Shaping a minibinder against an ImmA/IrrE family metallo-endopeptidase

The surface covered here is a stretch of beta strands and loops, bordered by helices, on the ImmA/IrrE family metallo-endopeptidase from Scatolibacter rhodanostii. It mixes exposed hydrophobic side chains with an acidic loop. The binder is a 66-residue miniprotein that meets it mainly through its first helix and a C-terminal strand.

Target sequence (possibly one domain of the full protein): MVELNTIFADMEAEKVSLFPYEVGEEKSVTLEMNNQYAIFLDTFRVKTVTETKWILAHELGHCATGCTHKVSSSLDLVEKHEYKANRWAIERYIPFEKLSVAIQEGYAEKWQLAEYFDMPESFIEKALNYYFVTKQRKLA

Starting binder: QKNLSAKTKKKIALAIVKFWKHIDSDDDEYLDKLKEKLEKIPDEEAVKIYFRLFDDFKDVKIILSK

This is the structural model for those sequences.
Amino acid sequence: MVELNTIFADMEAEKVSLFPYEVGEEKSVTLEMNNQYAIFLDTFRVKTVTETKWILAHELGHCATGCTHKVSSSLDLVEKHEYKANRWAIERYIPFEKLSVAIQEGYAEKWQLAEYFDMPESFIEKALNYYFVTKQRKLA
Amino acid sequence: QKNLSAKTKKKIALAIVKFWKHIDSDDDEYLDKLKEKLEKIPDEEAVKIYFRLFDDFKDVKIILSK
């Protein structure tokens, strides 16, 4: 189970500030200025702790890998940065060892793994694709 | 980049000002005036300041979460 307090501790360790903020059409925005990072999170649009954990884990992945870009950045660079950020968040919060144990204990469906980790199914799907399709890992 | 509305770009410009004040107190008077200007002008005019913040006024980088 991924705890929100673990993500807050990781944000503190990465020197990332958090601001509650109504961003309009976006659920969050992450800014980099002078080698410092801030996550602006729309607490009116993001309604669950589970979704909050996913958004913060993902945004923190951008901060931890330094994968930010200018507003004019190319689509190819944006996609590269998303991959690196997602990789960081997956490896930190859904480590393969814990994922393997959960699957071997019978949590084999995406909804079961989402419940096991208390993270959205969409994040579980990203983790499964990363480990088993992209990295071609095998269960022991 | 994304097809952000002018209203959303104005909100992001205000977030940049808020973050700037957080990291650099020496600019408080300038940043207060910039915040007041952004709050008073039409959304379409705020879009110009939005783009300038990324390129001309402060070297700012951004990630938009879907």

All structures and outcomes below come from a prediction model, and real binding may differ. Each step makes one or more swaps in the running best, which is initially the starting binder.

1. With K66R applied, predicted binding to the target is maintained. Binder Lys66 is the C-terminal residue and has no stable contact, while arginine only grazes target Glu26 and Trp54. A loose chain end probably gains little from trading one positive side chain for another. The swap is not kept.

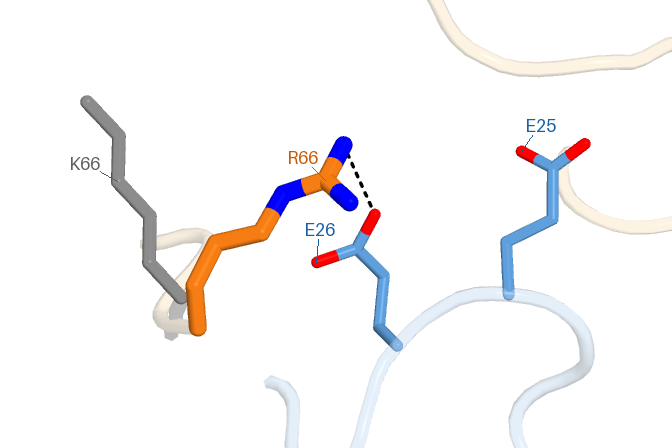
K66R near target Glu25 and Glu26, with the old side chain gray, the new one orange and the target's residues blue. Here and below, any dashes link polar atoms that lie close in one sampled model; the text goes by what most predictions agree on, which may be fewer bonds.

2. The K11R and V60L variant, built from the running best, is predicted to be the stronger binder. In the first helix, Lys11 lies against target Glu22 and Val23 and forms a salt bridge with Glu22. Arginine gives up that bridge, hydrogen bonds to the Glu22 backbone and packs against target Tyr21 and Val23. Its flat guanidinium group may suit both an aromatic neighbor and a backbone carbonyl. Leu60, in the loop before the binder's strand, touches target Met33 as valine does, and binder Asp59 gains a hydrogen bond to the backbone of target Asn34. Neither swap can be credited alone, and both are carried forward.

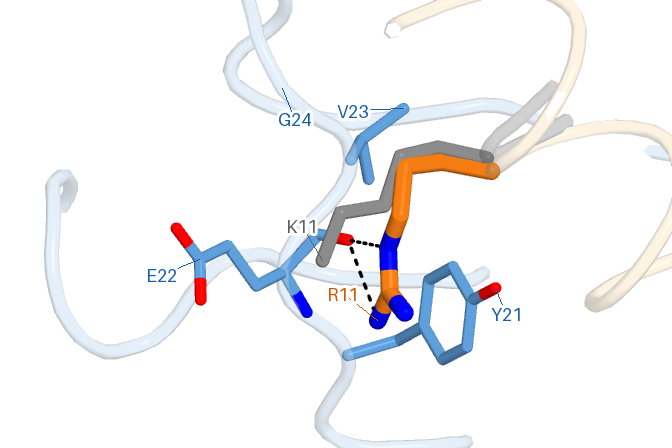
K11R with target Tyr21, Glu22, Val23 and Gly24.

3. Against the target, the K66Y variant is predicted to perform on par with the running best. The terminal lysine only brushes target Lys27, whereas tyrosine settles against target Val78 and Glu82. The ring finds new surface, but fixing a mobile terminus in place may cost about as much as it earns. Lys66 stays.

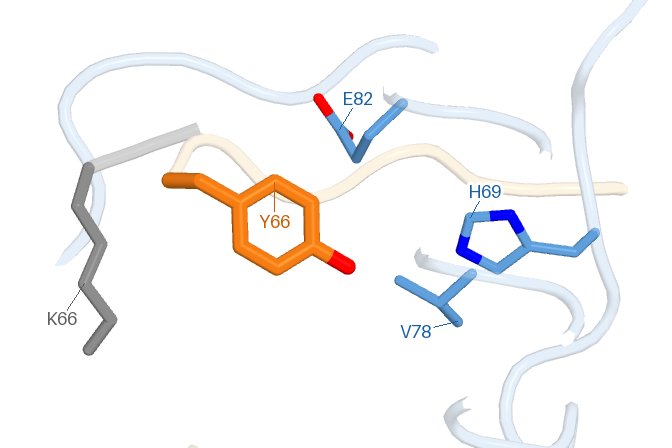
K66Y with target His69, Val78 and Glu82, the old binder overlaid on the new pose.

4. T8A on the target: a probable wash in the model. Thr8, in the first helix, hydrogen bonds to the side chain and backbone of target Glu25. Alanine has no hydroxyl and simply rests against that residue. Binder Lys2 also loses its salt bridge to target Glu26, while binder Ile12 and Leu64 gain contact with target Val29 and Glu26, respectively. Either the new packing compensates or these polar contacts are worth little, given that water competes for them. Thr8 stays.

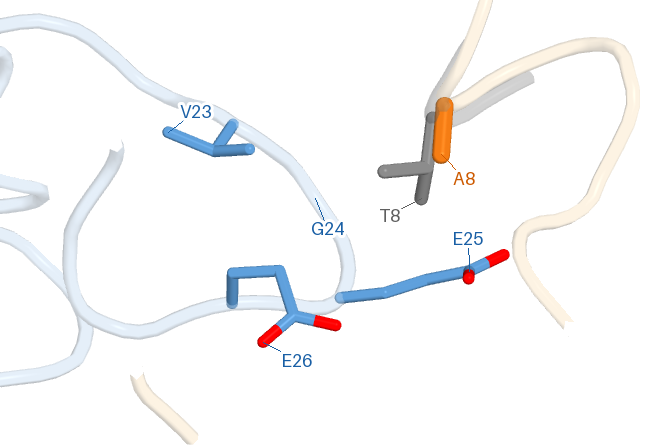
T8A beside the target loop from Val23 to Glu26.

5. With L14I and K66R applied, binding is expected to hold steady. In the first helix, isoleucine makes fuller contact with target Tyr21 than leucine does, but the backbone of binder Ala15 loses its hydrogen bond to that tyrosine. Binder Lys18 shifts from target Phe19 to Tyr21, and Arg66 just skims target Glu82. This looks like a reshuffling of contacts with no net gain, and neither swap is kept.

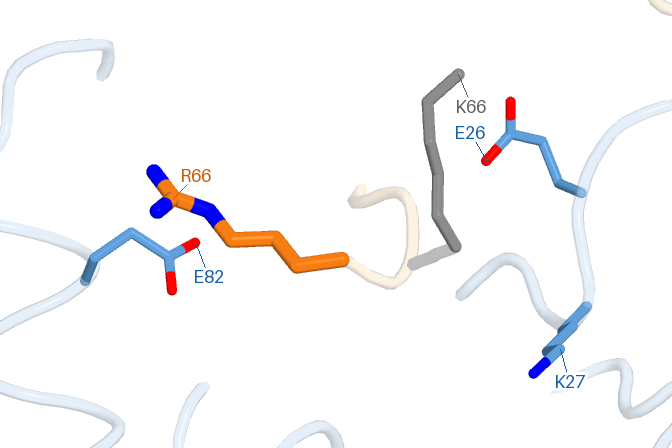
K66R with target Glu26, Lys27 and Glu82.

6. Built from the running best, the F54Y and S65A variant is the weaker binder in the prediction. Phe54, in the third helix, packs against target Val71. Tyrosine instead leans on target Lys70 and hydrogen bonds with Lys70 and the Val71 backbone. In the binder's strand, Ala65 keeps serine's backbone pairing with target Ser28 but loses the packing against it. Binder Ile62 also loses contact with target Val29, and the salt bridge from binder Lys2 disappears. The new hydrogen bonds may be poor compensation for the lost hydrophobic packing, though either swap could be responsible. Both are dropped.

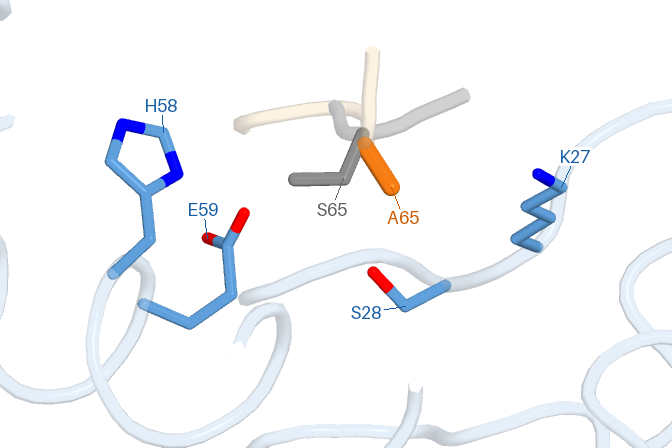
S65A with target Lys27, Ser28, His58 and Glu59.

7. The I63V variant is predicted to outperform the running best against the target. Binder Ile63 sits in the strand, pairing its backbone with target Thr30 and its side chain with target His62, Thr68 and His69. Valine keeps all of this except the His69 contact. Nearby, binder Phe51 gains packing against target Val71, and the backbones of binder Phe54 and Leu60 gain hydrogen bonds to target Lys70. Valine retains the beta branching that favors a strand but is one carbon smaller, which plausibly lets the binder seat better in a tight spot. I63V is carried forward.

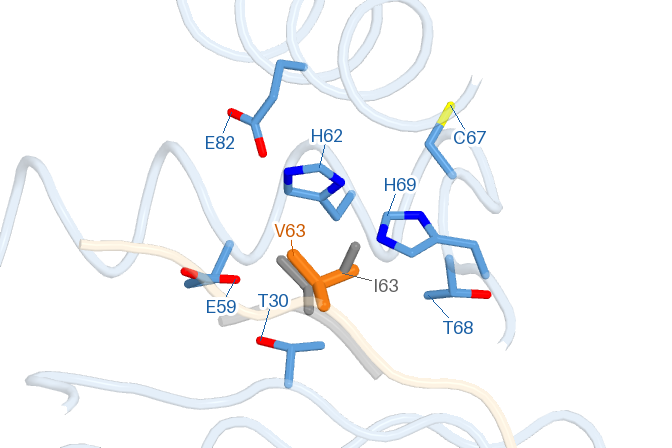
I63V among target Thr30, Glu59, His62, Thr68, His69 and Glu82.

8. Q1S with W20L on the target: a probable improvement, as modelled. At the N-terminus, Gln1 touches target Val71, while serine has no lasting contact. In the first helix, Leu20 packs against target Met33 just as tryptophan does. Binder Phe57 now reaches Met33 too, and binder Thr8 and His22 gain packing against target Glu25 and Ser17, respectively. Some earlier gains, made by binder Phe51, Phe54 and Asp59, are lost. Removing the bulky indole may let the binder close around Met33, but the effect cannot be separated from that of Q1S. Both swaps are carried forward.

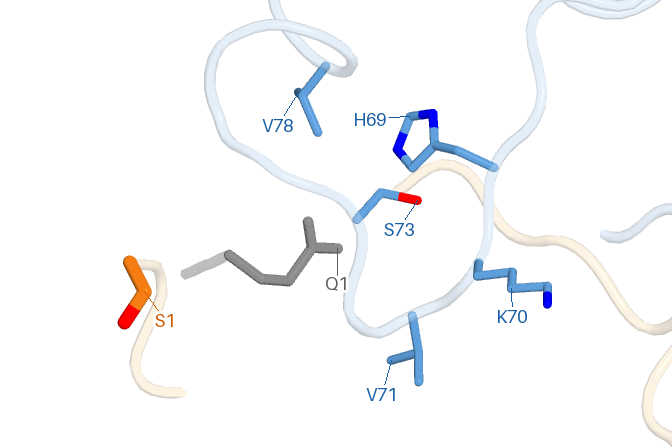
Q1S with target His69, Lys70, Val71, Ser73 and Val78.

9. With K18R applied, computed binding stays about the same. Lysine and arginine at this position in the first helix both lie against target Phe19 and Phe40. Each offers a long aliphatic stem and a positive tip, so the aromatic rings seem equally well served. Lys18 stays.

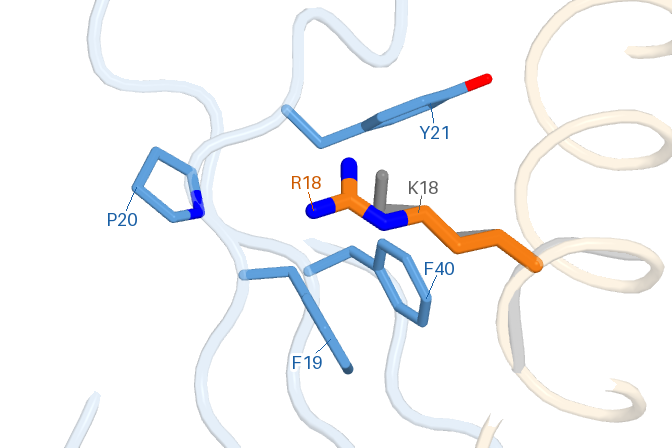
K18R with target Phe19, Pro20, Tyr21 and Phe40.

10. The T8S and K66R variant is predicted to bind neither more strongly nor more weakly than the running best. Serine preserves threonine's hydrogen bonding to target Glu25 but loses the packing. In the running best, the Lys66 backbone now hydrogen bonds to target Glu26, whereas Arg66 has no stable contact. Binder Leu64 also comes away from Glu26. These losses along the acidic loop appear to cost little, and neither swap is kept.

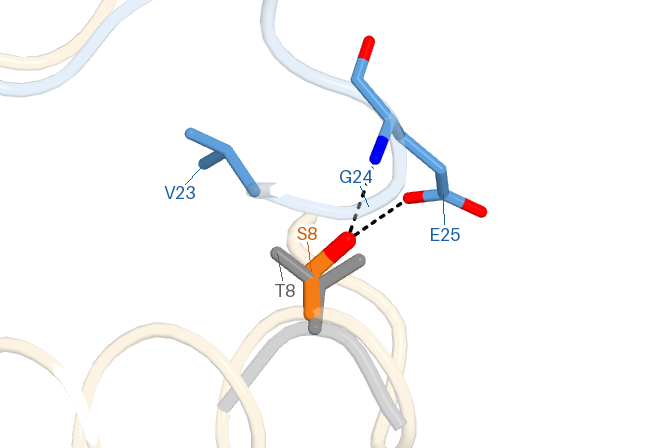
T8S beside target Val23, Gly24 and Glu25.

11. Against the target, the H22F and K66R variant performs level with the running best in the model. Binder His22, late in the first helix, hydrogen bonds to target Ser17 and packs against Ser17 and target Phe19. Phenylalanine keeps the packing without the hydrogen bond. Arg66 now forms a salt bridge with target Glu26, while binder Phe19 loses contact with target Tyr37. Gains and losses may cancel, or all may be minor. Neither swap is kept.

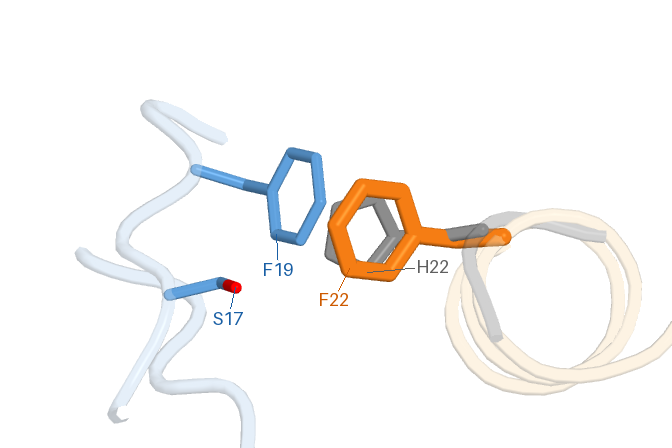
H22F with target Ser17 and Phe19.

12. K66R alone on the target: a predicted wash. The backbone hydrogen bond from binder Lys66 to target Glu26 gives way to glancing contact with Glu26 and Lys27. The salt bridge seen in step 11 does not recur, which suggests that this terminus has no settled partner. Lys66 stays.

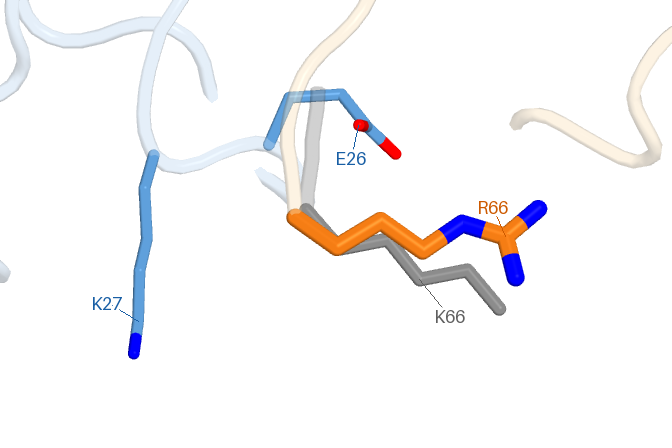
K66R near target Glu26 and Lys27.

13. With L20Y applied, predicted binding is reduced. Tyrosine still packs against target Met33, and binder Phe19 loses contact with target Tyr37. That same loss is tolerated in step 11, so the contacts do not fully explain the drop. Taken with the tryptophan replaced in step 8, the result suggests that a large aromatic fits here less well than leucine. Leu20 stays.

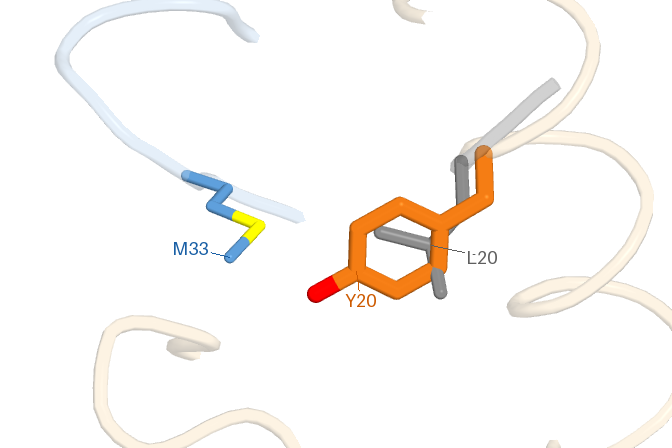
L20Y next to target Met33.

14. Made from the running best, the H22F and F57Y variant is expected to bind about equally well. Phe22 again keeps the packing against target Ser17 and Phe19 while giving up histidine's hydrogen bond, so that bond appears dispensable. In the loop after the third helix, Tyr57 touches target Met33 as phenylalanine does, and its hydroxyl finds no target partner. Neither swap is kept.

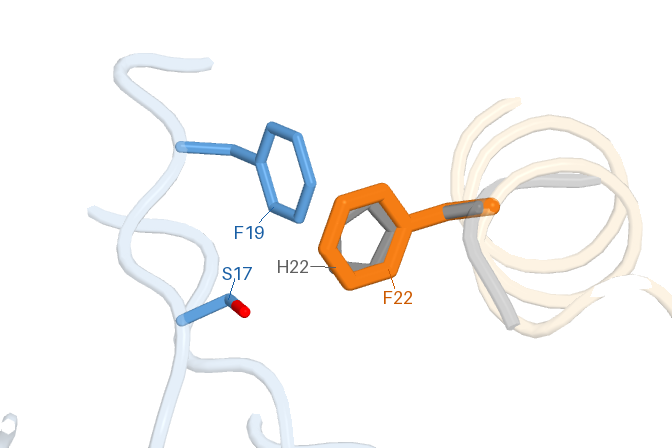
H22F against target Ser17 and Phe19.

15. The T8S variant is predicted to match the running best against the target. On its own, serine retains both the hydrogen bonding and the packing that threonine makes with target Glu25. Since alanine is also tolerated in step 4, the position seems content with any of these small residues. Thr8 stays.

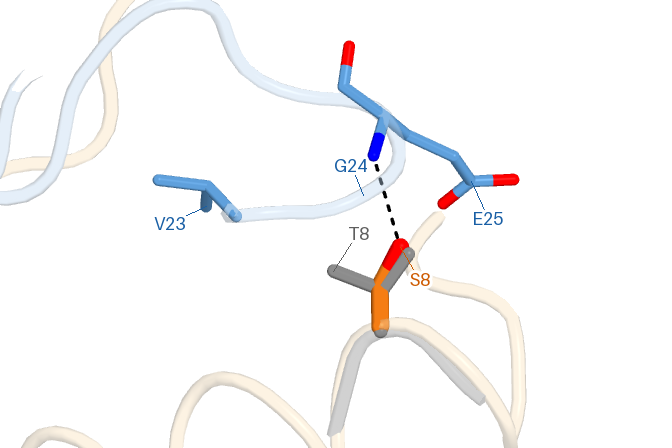
T8S with target Val23, Gly24 and Glu25.

16. L20Y with K61R on the target: a probable impairment, according to the model. Tyr20 still touches target Met33, but binder Phe57 loses Met33 and binder Phe19 loses target Tyr37. In the strand, Arg61 keeps lysine's backbone pairing with target Glu32 and its packing against Glu32, Thr68, His69 and Lys70. It also brings its positive charge close to that of target Lys70. Repulsion may contribute, but L20Y alone already lowers predicted binding, so K61R cannot be singled out. Both are dropped.

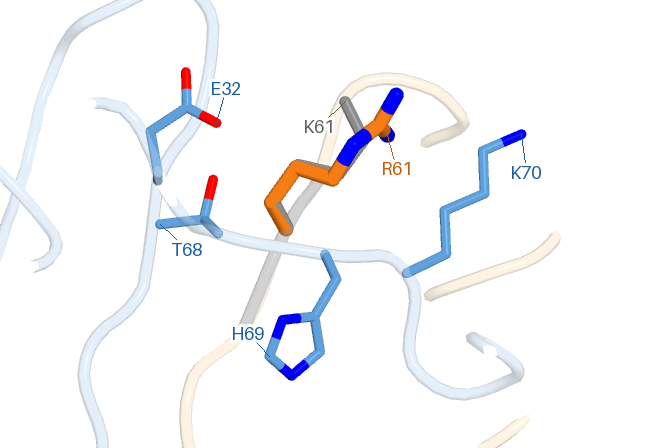
K61R among target Glu32, Thr68, His69 and Lys70.

17. With H22L and I62H applied, modelled binding is weakened. Binder Ile62, in the strand, packs against target Val29, Leu31 and Val71. Histidine keeps Val71 and the backbone pairing with target His69, and adds a hydrogen bond to the His69 backbone, but loses Val29 and Leu31. Binder Leu22 still touches target Phe19 but leaves Ser17, and binder Leu20 loses target Met33. A polar ring is probably a poor match for the hydrophobic site at position 62, although H22L may share the cost. Neither swap is kept.

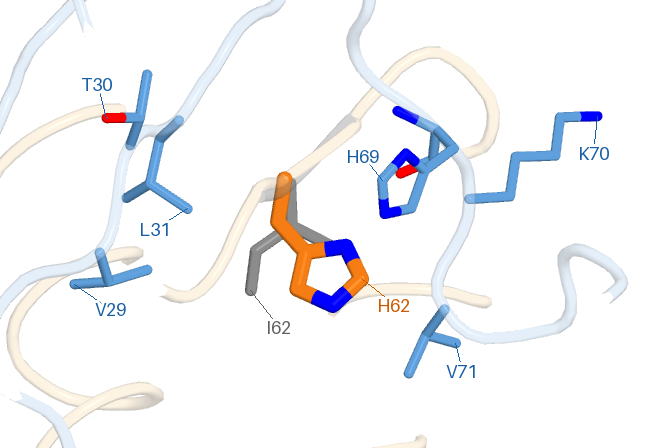
I62H with target Val29, Thr30, Leu31, His69, Lys70 and Val71.

The overall best is the design from step 8, carrying Q1S, K11R, W20L, V60L and I63V. It is predicted to bind far better than the starting binder, with a confidently modelled interface.

Final binder: SKNLSAKTKKRIALAIVKFLKHIDSDDDEYLDKLKEKLEKIPDEEAVKIYFRLFDDFKDLKIVLSK

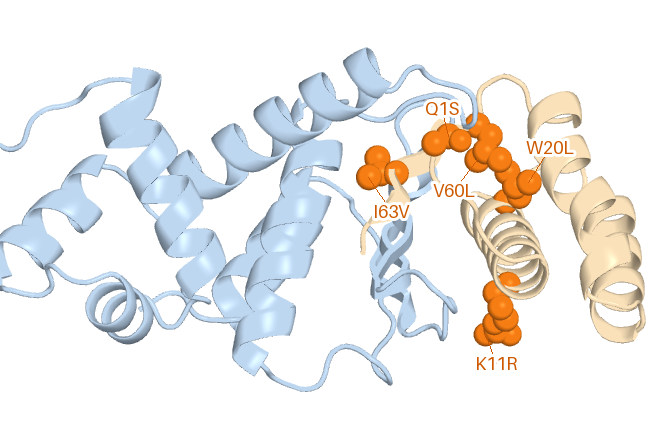
The whole final complex, with the target pale blue, the binder pale orange and the side chains that differ from the start as orange spheres.

For this target, the predictions favor a hydrophobic helix face alongside a paired strand. On the helix, binder Phe19 spreads across target Leu31, Met33, Ala38 and Phe40, supported by Ile12, Ala15, Ile16 and Ile23, though none of these is varied here. The best design has a compact leucine at position 20 against target Met33 and an arginine at 11 against target Tyr21. Position 18 takes either lysine or arginine, and 22 takes a histidine or phenylalanine ring.

The strand, binder residues 61 to 65, pairs with the backbone of target Lys27, Ser28, Thr30, Glu32 and His69. The predictions favor a small, branched valine at 63 and support keeping a hydrophobic isoleucine at 62, with Phe54 against target Val71. Positions 8 and 66 are permissive, and extra contacts at the C-terminus bring no predicted benefit.

The clearest thing to avoid is tyrosine at position 20. Histidine at 62, leucine at 22, tyrosine at 54, alanine at 65 and arginine at 61 are also suspect, though each appears only alongside another swap. Overall, the predictions favor well-fitted hydrophobic packing over added bulk or extra hydrogen bonds.